# Side-chain replacements in a nanobody against a sigma 54 modulation protein

The target is the sigma 54 modulation protein / S30EA ribosomal protein from Planctomycetota.

Target sequence: MRVLVSSSIDRFSASTRESVQDLLTGTLARFTPRIAEVSVLVSDENGPRGGVDKLCRVNVQIPGLGMVTTTGRHEKMMAAVHEAVRRAKKVVVSKLKRAQSLRERQRSKHEWLDTSGMDPEPLTS

Starting nanobody (VHH), numbered sequentially along the chain: QVQLVESGGALVQPGGSLRLSCAASGRTISNYLMRWYRQAPGKEREWVAYINPKKILKLYEDSVKGRFTISRDDARNTVYLQMNSLKPEDTAVYYCAAKRGYYDSSKKYWGQGTQVTVSS

Here is the predicted structure of the unmutated complex.
Amino acid sequence: MRVLVSSSIDRFSASTRESVQDLLTGTLARFTPRIAEVSVLVSDENGPRGGVDKLCRVNVQIPGLGMVTTTGRHEKMMAAVHEAVRRAKKVVVSKLKRAQSLRERQRSKHEWLDTSGMDPEPLTS
Amino acid sequence: QVQLVESGGALVQPGGSLRLSCAASGRTISNYLMRWYRQAPGKEREWVAYINPKKILKLYEDSVKGRFTISRDDARNTVYLQMNSLKPEDTAVYYCAAKRGYYDSSKKYWGQGTQVTVSS
Repeated sequence: MRVLVSSSIDRFSASTRESVQDLLTGTLARFTPRIAEVSVLVSDENGPRGGVDKLCRVNVQIPGLGMVTTTGRHEKMMAAVHEAVRRAKKVVVSKLKRAQSLRERQRSKHEWLDTSGMDPEPLTS
Repeated sequence: QVQLVESGGALVQPGGSLRLSCAASGRTISNYLMRWYRQAPGKEREWVAYINPKKILKLYEDSVKGRFTISRDDARNTVYLQMNSLKPEDTAVYYCAAKRGYYDSSKKYWGQGTQVTVSS
């Protein structure tokens, strides 16, 4: 699993970058064999009432299942990151469960078709 | 309190190998995030390698990928950095650090460092 942390915020210290990396890796560690890349972008954005909010975007690339994108928004940077990462975990779990259920149904259908006398599709590279 | 002591730093020729050790005392580090850093003369300290508590995830700085391997032995309360194909630019003081949690408020503990010199 590759981990990328990016920011357009002027005061994004090396210590803050490590804290974001720690939160990502702590939250998603058990999915490491299933994830190719996780990227985080943190930026400033005006809030609905004219304040400056932090926006965090998390992208999770899952080979064979596409990319998960989630966001978090809060006046405090680490709270925005925490929200985006929490949402990303939830979606990753859901996608992995759905993919497992689909494989189980396809396996059962394939076994049923094999008993029908149909030849398997020939494989080409 | 966690106390970290690095060892294994030496003078080695280019292309050589070294294994650094980071021995922890005071507390078991099995649940700690462990990192290696290095600092060359006149440069800022840079991150080198990371290992999470369950040994599931290892991360490396790009210039050391394929040459350096981080590992941990929780029974010995020790973290290792295996350094192969060493280059003159790997010359630095190497530090290990331990952090229990992944929140900003988690305390980080540092070792005193061990000198690695790669020179003919």

All structures and effects on binding described here are computed, and none is measured.

## CDR3 and the target's helices

The first step makes the replacement D104E in the binder's CDR3 and gives a predicted gain. D104 hydrogen-bonds to target S19 and rests against target M78, both in helices. Glutamate keeps the charge and adds one methylene, yet the pose shifts and E104 only grazes those two residues, so its contacts do not explain the gain. D104E is carried forward in the running best.

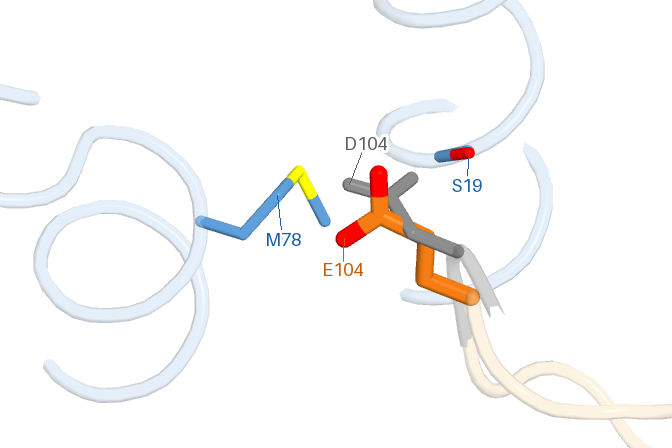
D104E beside target S19 and M78, with the old side chain in gray, the new one in orange and target residues in blue. Only one of the repeated predictions is pictured each time, with dashes for its possible hydrogen bonds; the text goes by what most predictions agree on, which may be fewer bonds.

K108R, further along CDR3, is inferior to the running best by the score. K108 forms a salt bridge with target E18, while arginine's broader charged group bridges to both E18 and D22. However, binder R35 stops packing against E18. The new bridge may come at the expense of a neighbor that already uses this acidic patch, and K108 stays.

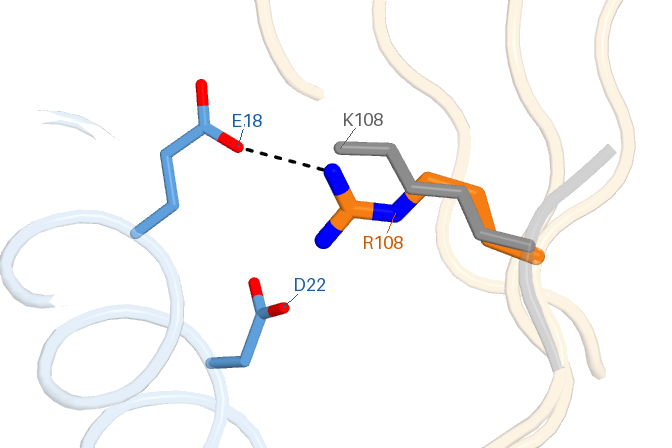
K108R with target E18 and D22.

## Packing by CDR2 and CDR3

L59V in CDR2 brings a large predicted loss. L59 lies against target V3, in a strand, and target Q21, in a helix. With valine, no reliable binding pose emerges. Valine is one carbon shorter and branches next to the backbone, so it probably cannot reach across to both residues.

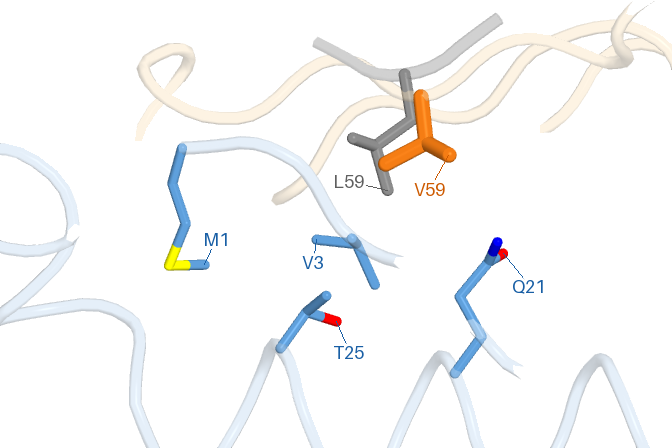
L59V among target M1, V3, Q21 and T25.

With Y102L in CDR3, the design is far inferior by the score. The tyrosine covers target D22, L23 and G26, and its backbone hydrogen-bonds to that of L23. The leucine variant cannot be placed on the target with confidence. A glycine leaves a shallow, open spot on a helix, which a flat ring plausibly covers better than a branched side chain.

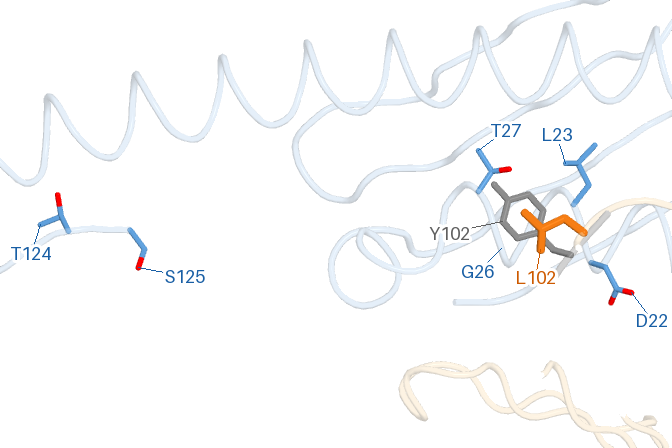
Y102L with nearby target residues, including D22, L23, G26 and T27.

The next step, E104L in CDR3, produces a large predicted loss. E104 only brushes target S19 and M78, and leucine might seem a natural partner for methionine, but the modelled complex becomes uncertain. A polar or acidic group may matter more here than those light contacts suggest.

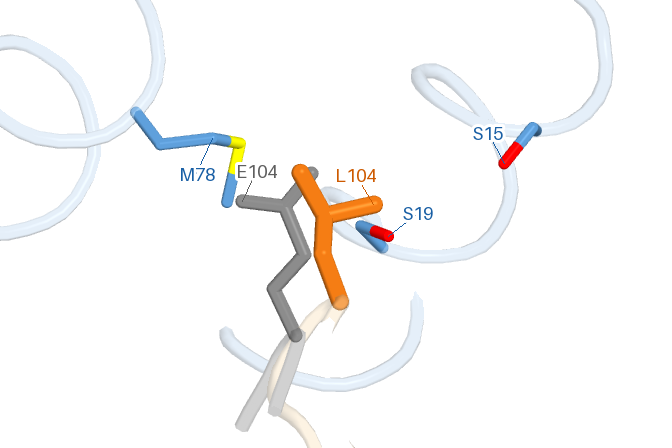
E104L near target S15, S19 and M78.

## CDR1 opposite target D22

Making L33E in the binder's CDR1 leaves the design far inferior by the score. L33 sits against target D22, and the glutamate variant has no dependable pose. Charge repulsion is a likely cause, since the replacement brings a carboxylate next to an aspartate that pairs with binder R35 and K99.

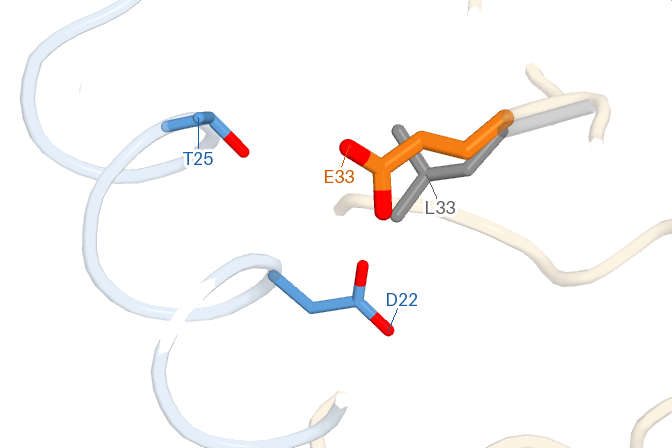
L33E laid onto the earlier design's pose, with target D22 and T25.

At the same position, L33H gives a predicted loss. Histidine preserves the packing against target D22 and adds a hydrogen bond to it, but the pose moves. Binder K99 gains a hydrogen bond to target S19, while binder I56 loses contact with target P33. The added polar contacts apparently do not make up for the rearrangement, and the running best keeps L33.

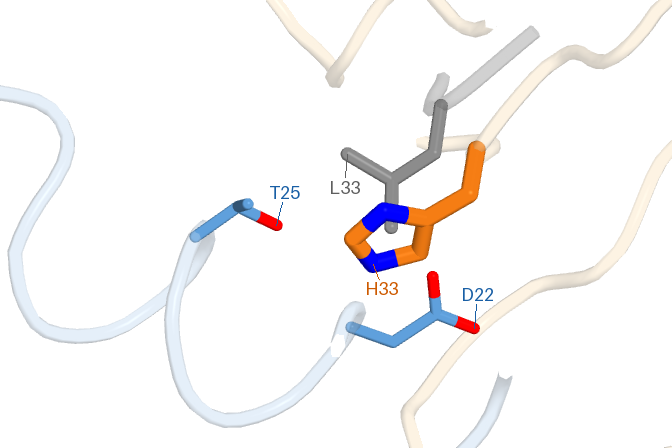
L33H beside target D22 and T25.

## CDR3 positions 104 and 108

By the score, E104I is far inferior to the running best. The glutamate's faint contacts with target S19 and M78 give way to a complex with no trustworthy arrangement. Isoleucine and leucine differ in branching yet fare alike here, which points to the missing carboxylate as a more likely cause than shape.

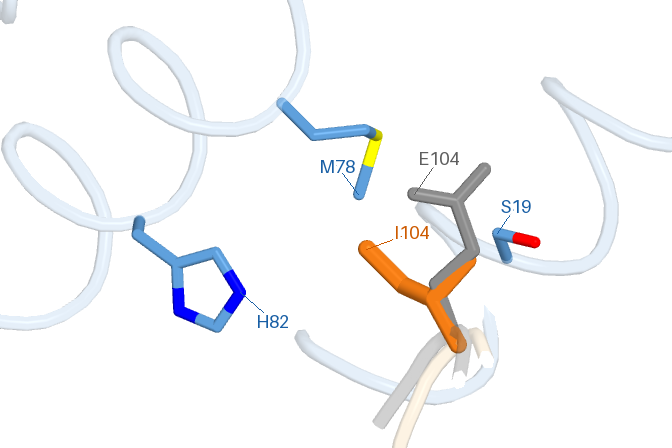
E104I with target S19, M78 and H82.

K108Y results in a predicted loss. It trades the lysine's salt bridge with target E18 for a hydrogen bond to target D22, and binder E104 now settles against target M78. A neutral hydrogen bond seems a poor substitute for a positive charge at this acidic patch, although the arginine result suggests that geometry counts as well.

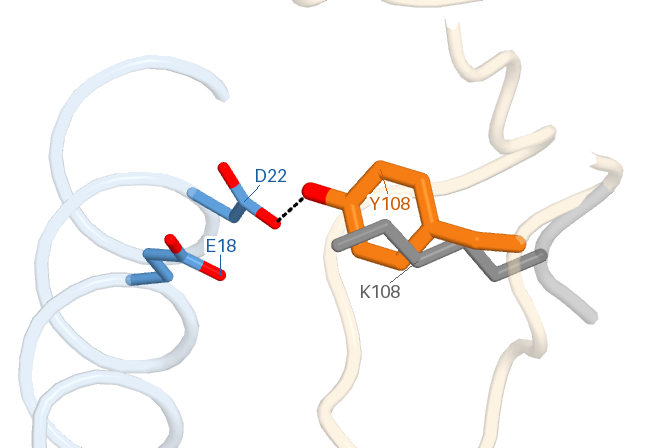
K108Y with target E18 and D22.

For K108G, the outcome is a large predicted loss. Glycine removes the side chain that pairs with target E18, and the binder's placement becomes uncertain. Arginine and tyrosine each retain a polar link to the acidic patch, which may be why they cost less. Glycine could also loosen this end of CDR3.

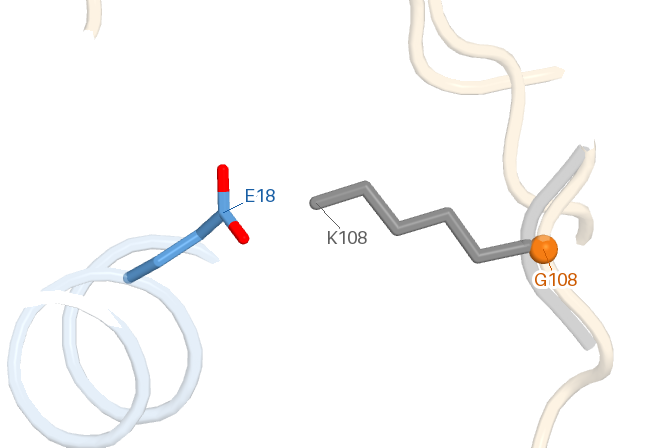
K108G laid onto the earlier design's pose, with target E18.

## The CDR2 and CDR1 loops

K55G in CDR2 is superior to the running best by the score. Neither lysine nor glycine keeps a steady contact with the target here, but elsewhere binder Y102 gains packing against target T27. The effect therefore looks indirect. Glycine may let the loop turn more easily, or losing a charge beside binder K54 may help, and the contacts cannot settle which. The running best now carries K55G/D104E.

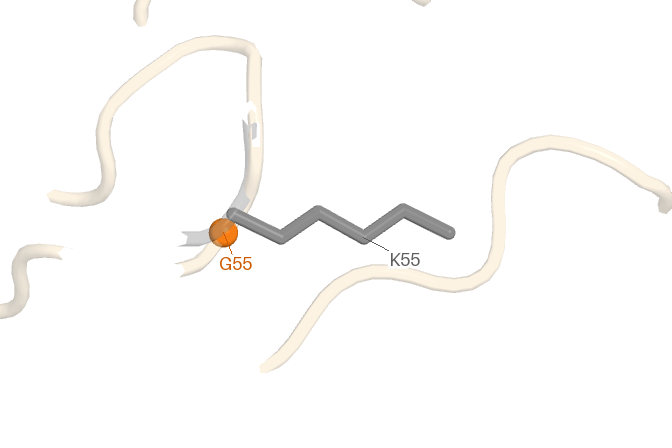
K55G, with no target residue close enough to be drawn.

In CDR1, L33V leads to a large predicted loss against this new running best. Leucine leans on target D22, whereas the valine variant finds no convincing pose. Both are nonpolar, so the difference probably lies in valine's shorter reach or its branching near the backbone.

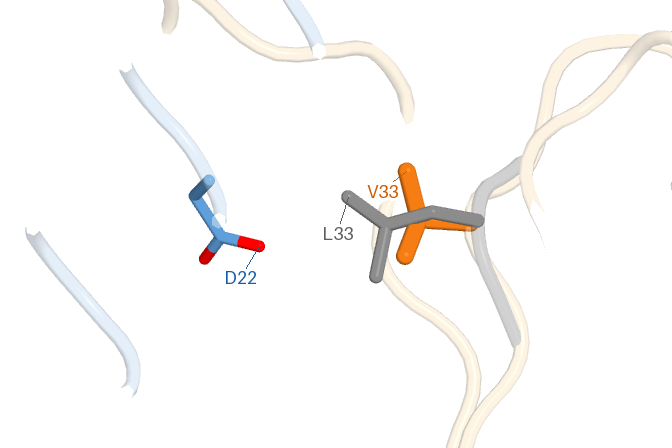
L33V beside target D22.

The CDR2 replacement L57V is far inferior by the score. L57 touches target M1 and T25, while valine keeps M1 and meets T32 in place of T25. Binder Y50 picks up packing against T25, but in CDR3, Y102 loses target T27 and Y103 loses target L23. Shortening this side chain appears to alter how another loop sits on the helix.

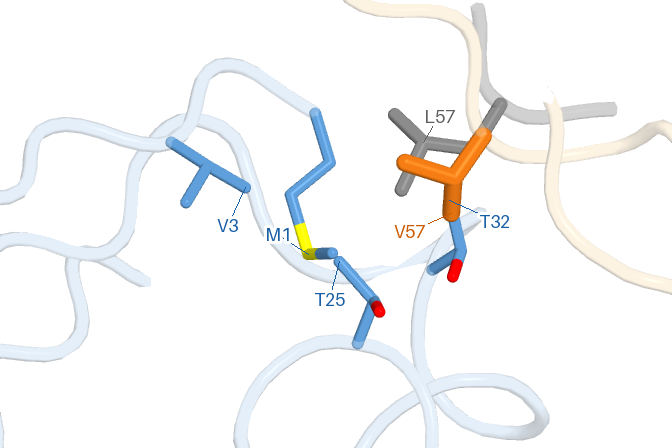
L57V among target M1, V3, T25 and T32.

## Around target H82 and D22

A step to E104F in CDR3 yields a large predicted loss. In the current running best, E104 packs against target M78 and hydrogen-bonds to target H82. Phenylalanine cannot form that bond, and its variant has no reliable pose. Together with leucine and isoleucine, it suggests that nonpolar bulk cannot stand in for the acidic group, even beside a methionine.

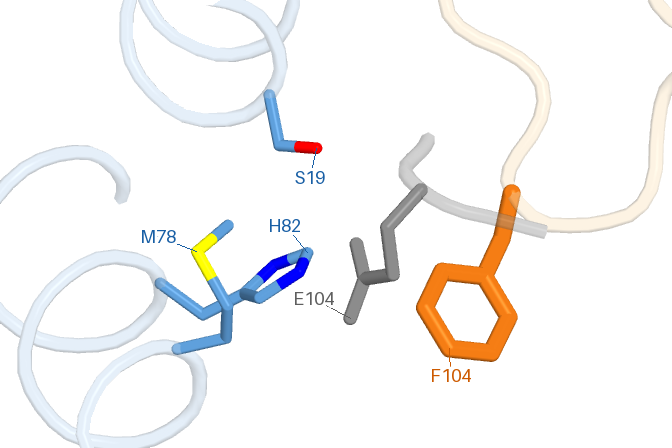
E104F laid onto the earlier design's pose, with target S19, M78 and H82.

K99I, also in CDR3, comes out far inferior by the score. K99 makes a salt bridge with target D22, and with isoleucine the modelled complex is poorly defined. The replacement probably deprives the aspartate of a countercharge where several binder side chains close around it.

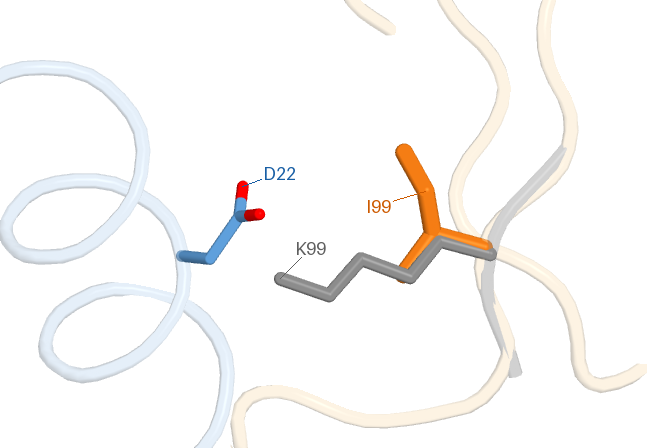
K99I laid onto the earlier design's pose, with target D22.

L33I in CDR1 causes a large predicted loss. Isoleucine has the same atoms as leucine, but it only skims target D22 where leucine packs against it. Binder Y50 gains packing against target T25, while Y102 loses target T27 and Y103 loses target L23 and H82. As with valine, branching next to the backbone seems to fit poorly here.

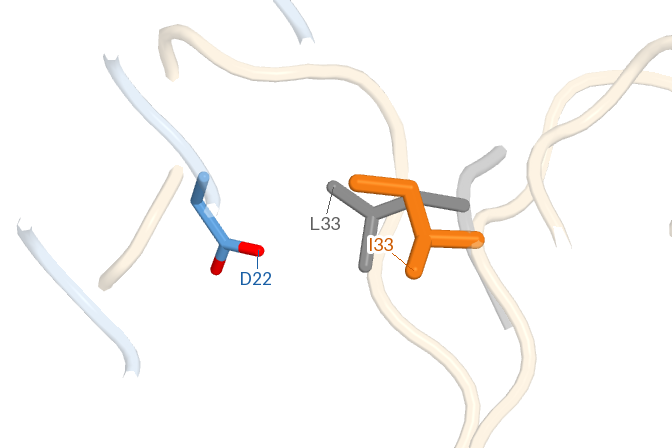
L33I beside target D22.

## The interface as a whole

The best design overall is K55G/D104E, which is far superior to the starting nanobody by the score. Its interface is predicted with moderate confidence.

Final sequence: QVQLVESGGALVQPGGSLRLSCAASGRTISNYLMRWYRQAPGKEREWVAYINPKGILKLYEDSVKGRFTISRDDARNTVYLQMNSLKPEDTAVYYCAAKRGYYESSKKYWGQGTQVTVSS

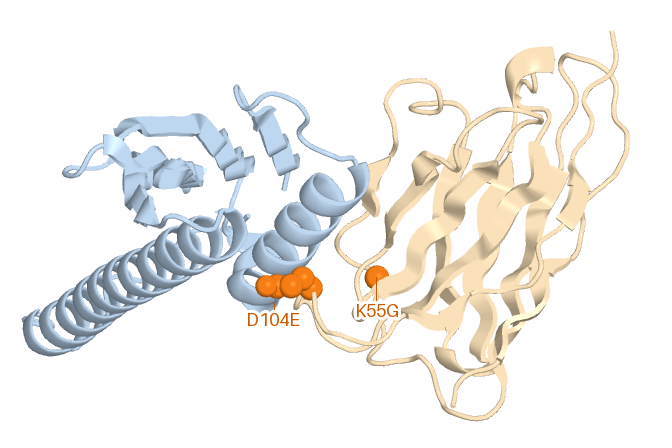
The whole final complex, with the target in pale blue, the binder in pale orange and the K55G/D104E positions as orange spheres.

The predictions favor a binder that meets the target's acidic helix face, E18 and D22, with well-placed positive charges. Binder K99 pairs with D22, K108 with E18, and R35 with both. Binder Y37 and Y50 add hydrogen bonds to target E18 and T25, respectively, although these two and R35 are not varied here.

Around those charges, the predictions favor leucine at binder position 33 against target D22, at 57 against M1 and T25, and at 59 against V3 and Q21. They prefer tyrosine to leucine at 102, over target G26. Position 104 does best with glutamate, near target M78 and H82, and position 55, which has no lasting target contact, does better with glycine than with lysine.

For predicted binding, the replacements to avoid are beta-branched residues in place of the three leucines, an acid or histidine at 33, and nonpolar side chains at 99 or 104. Lysine is also worth keeping at 108, where even arginine, with its added salt bridge, gives a predicted loss.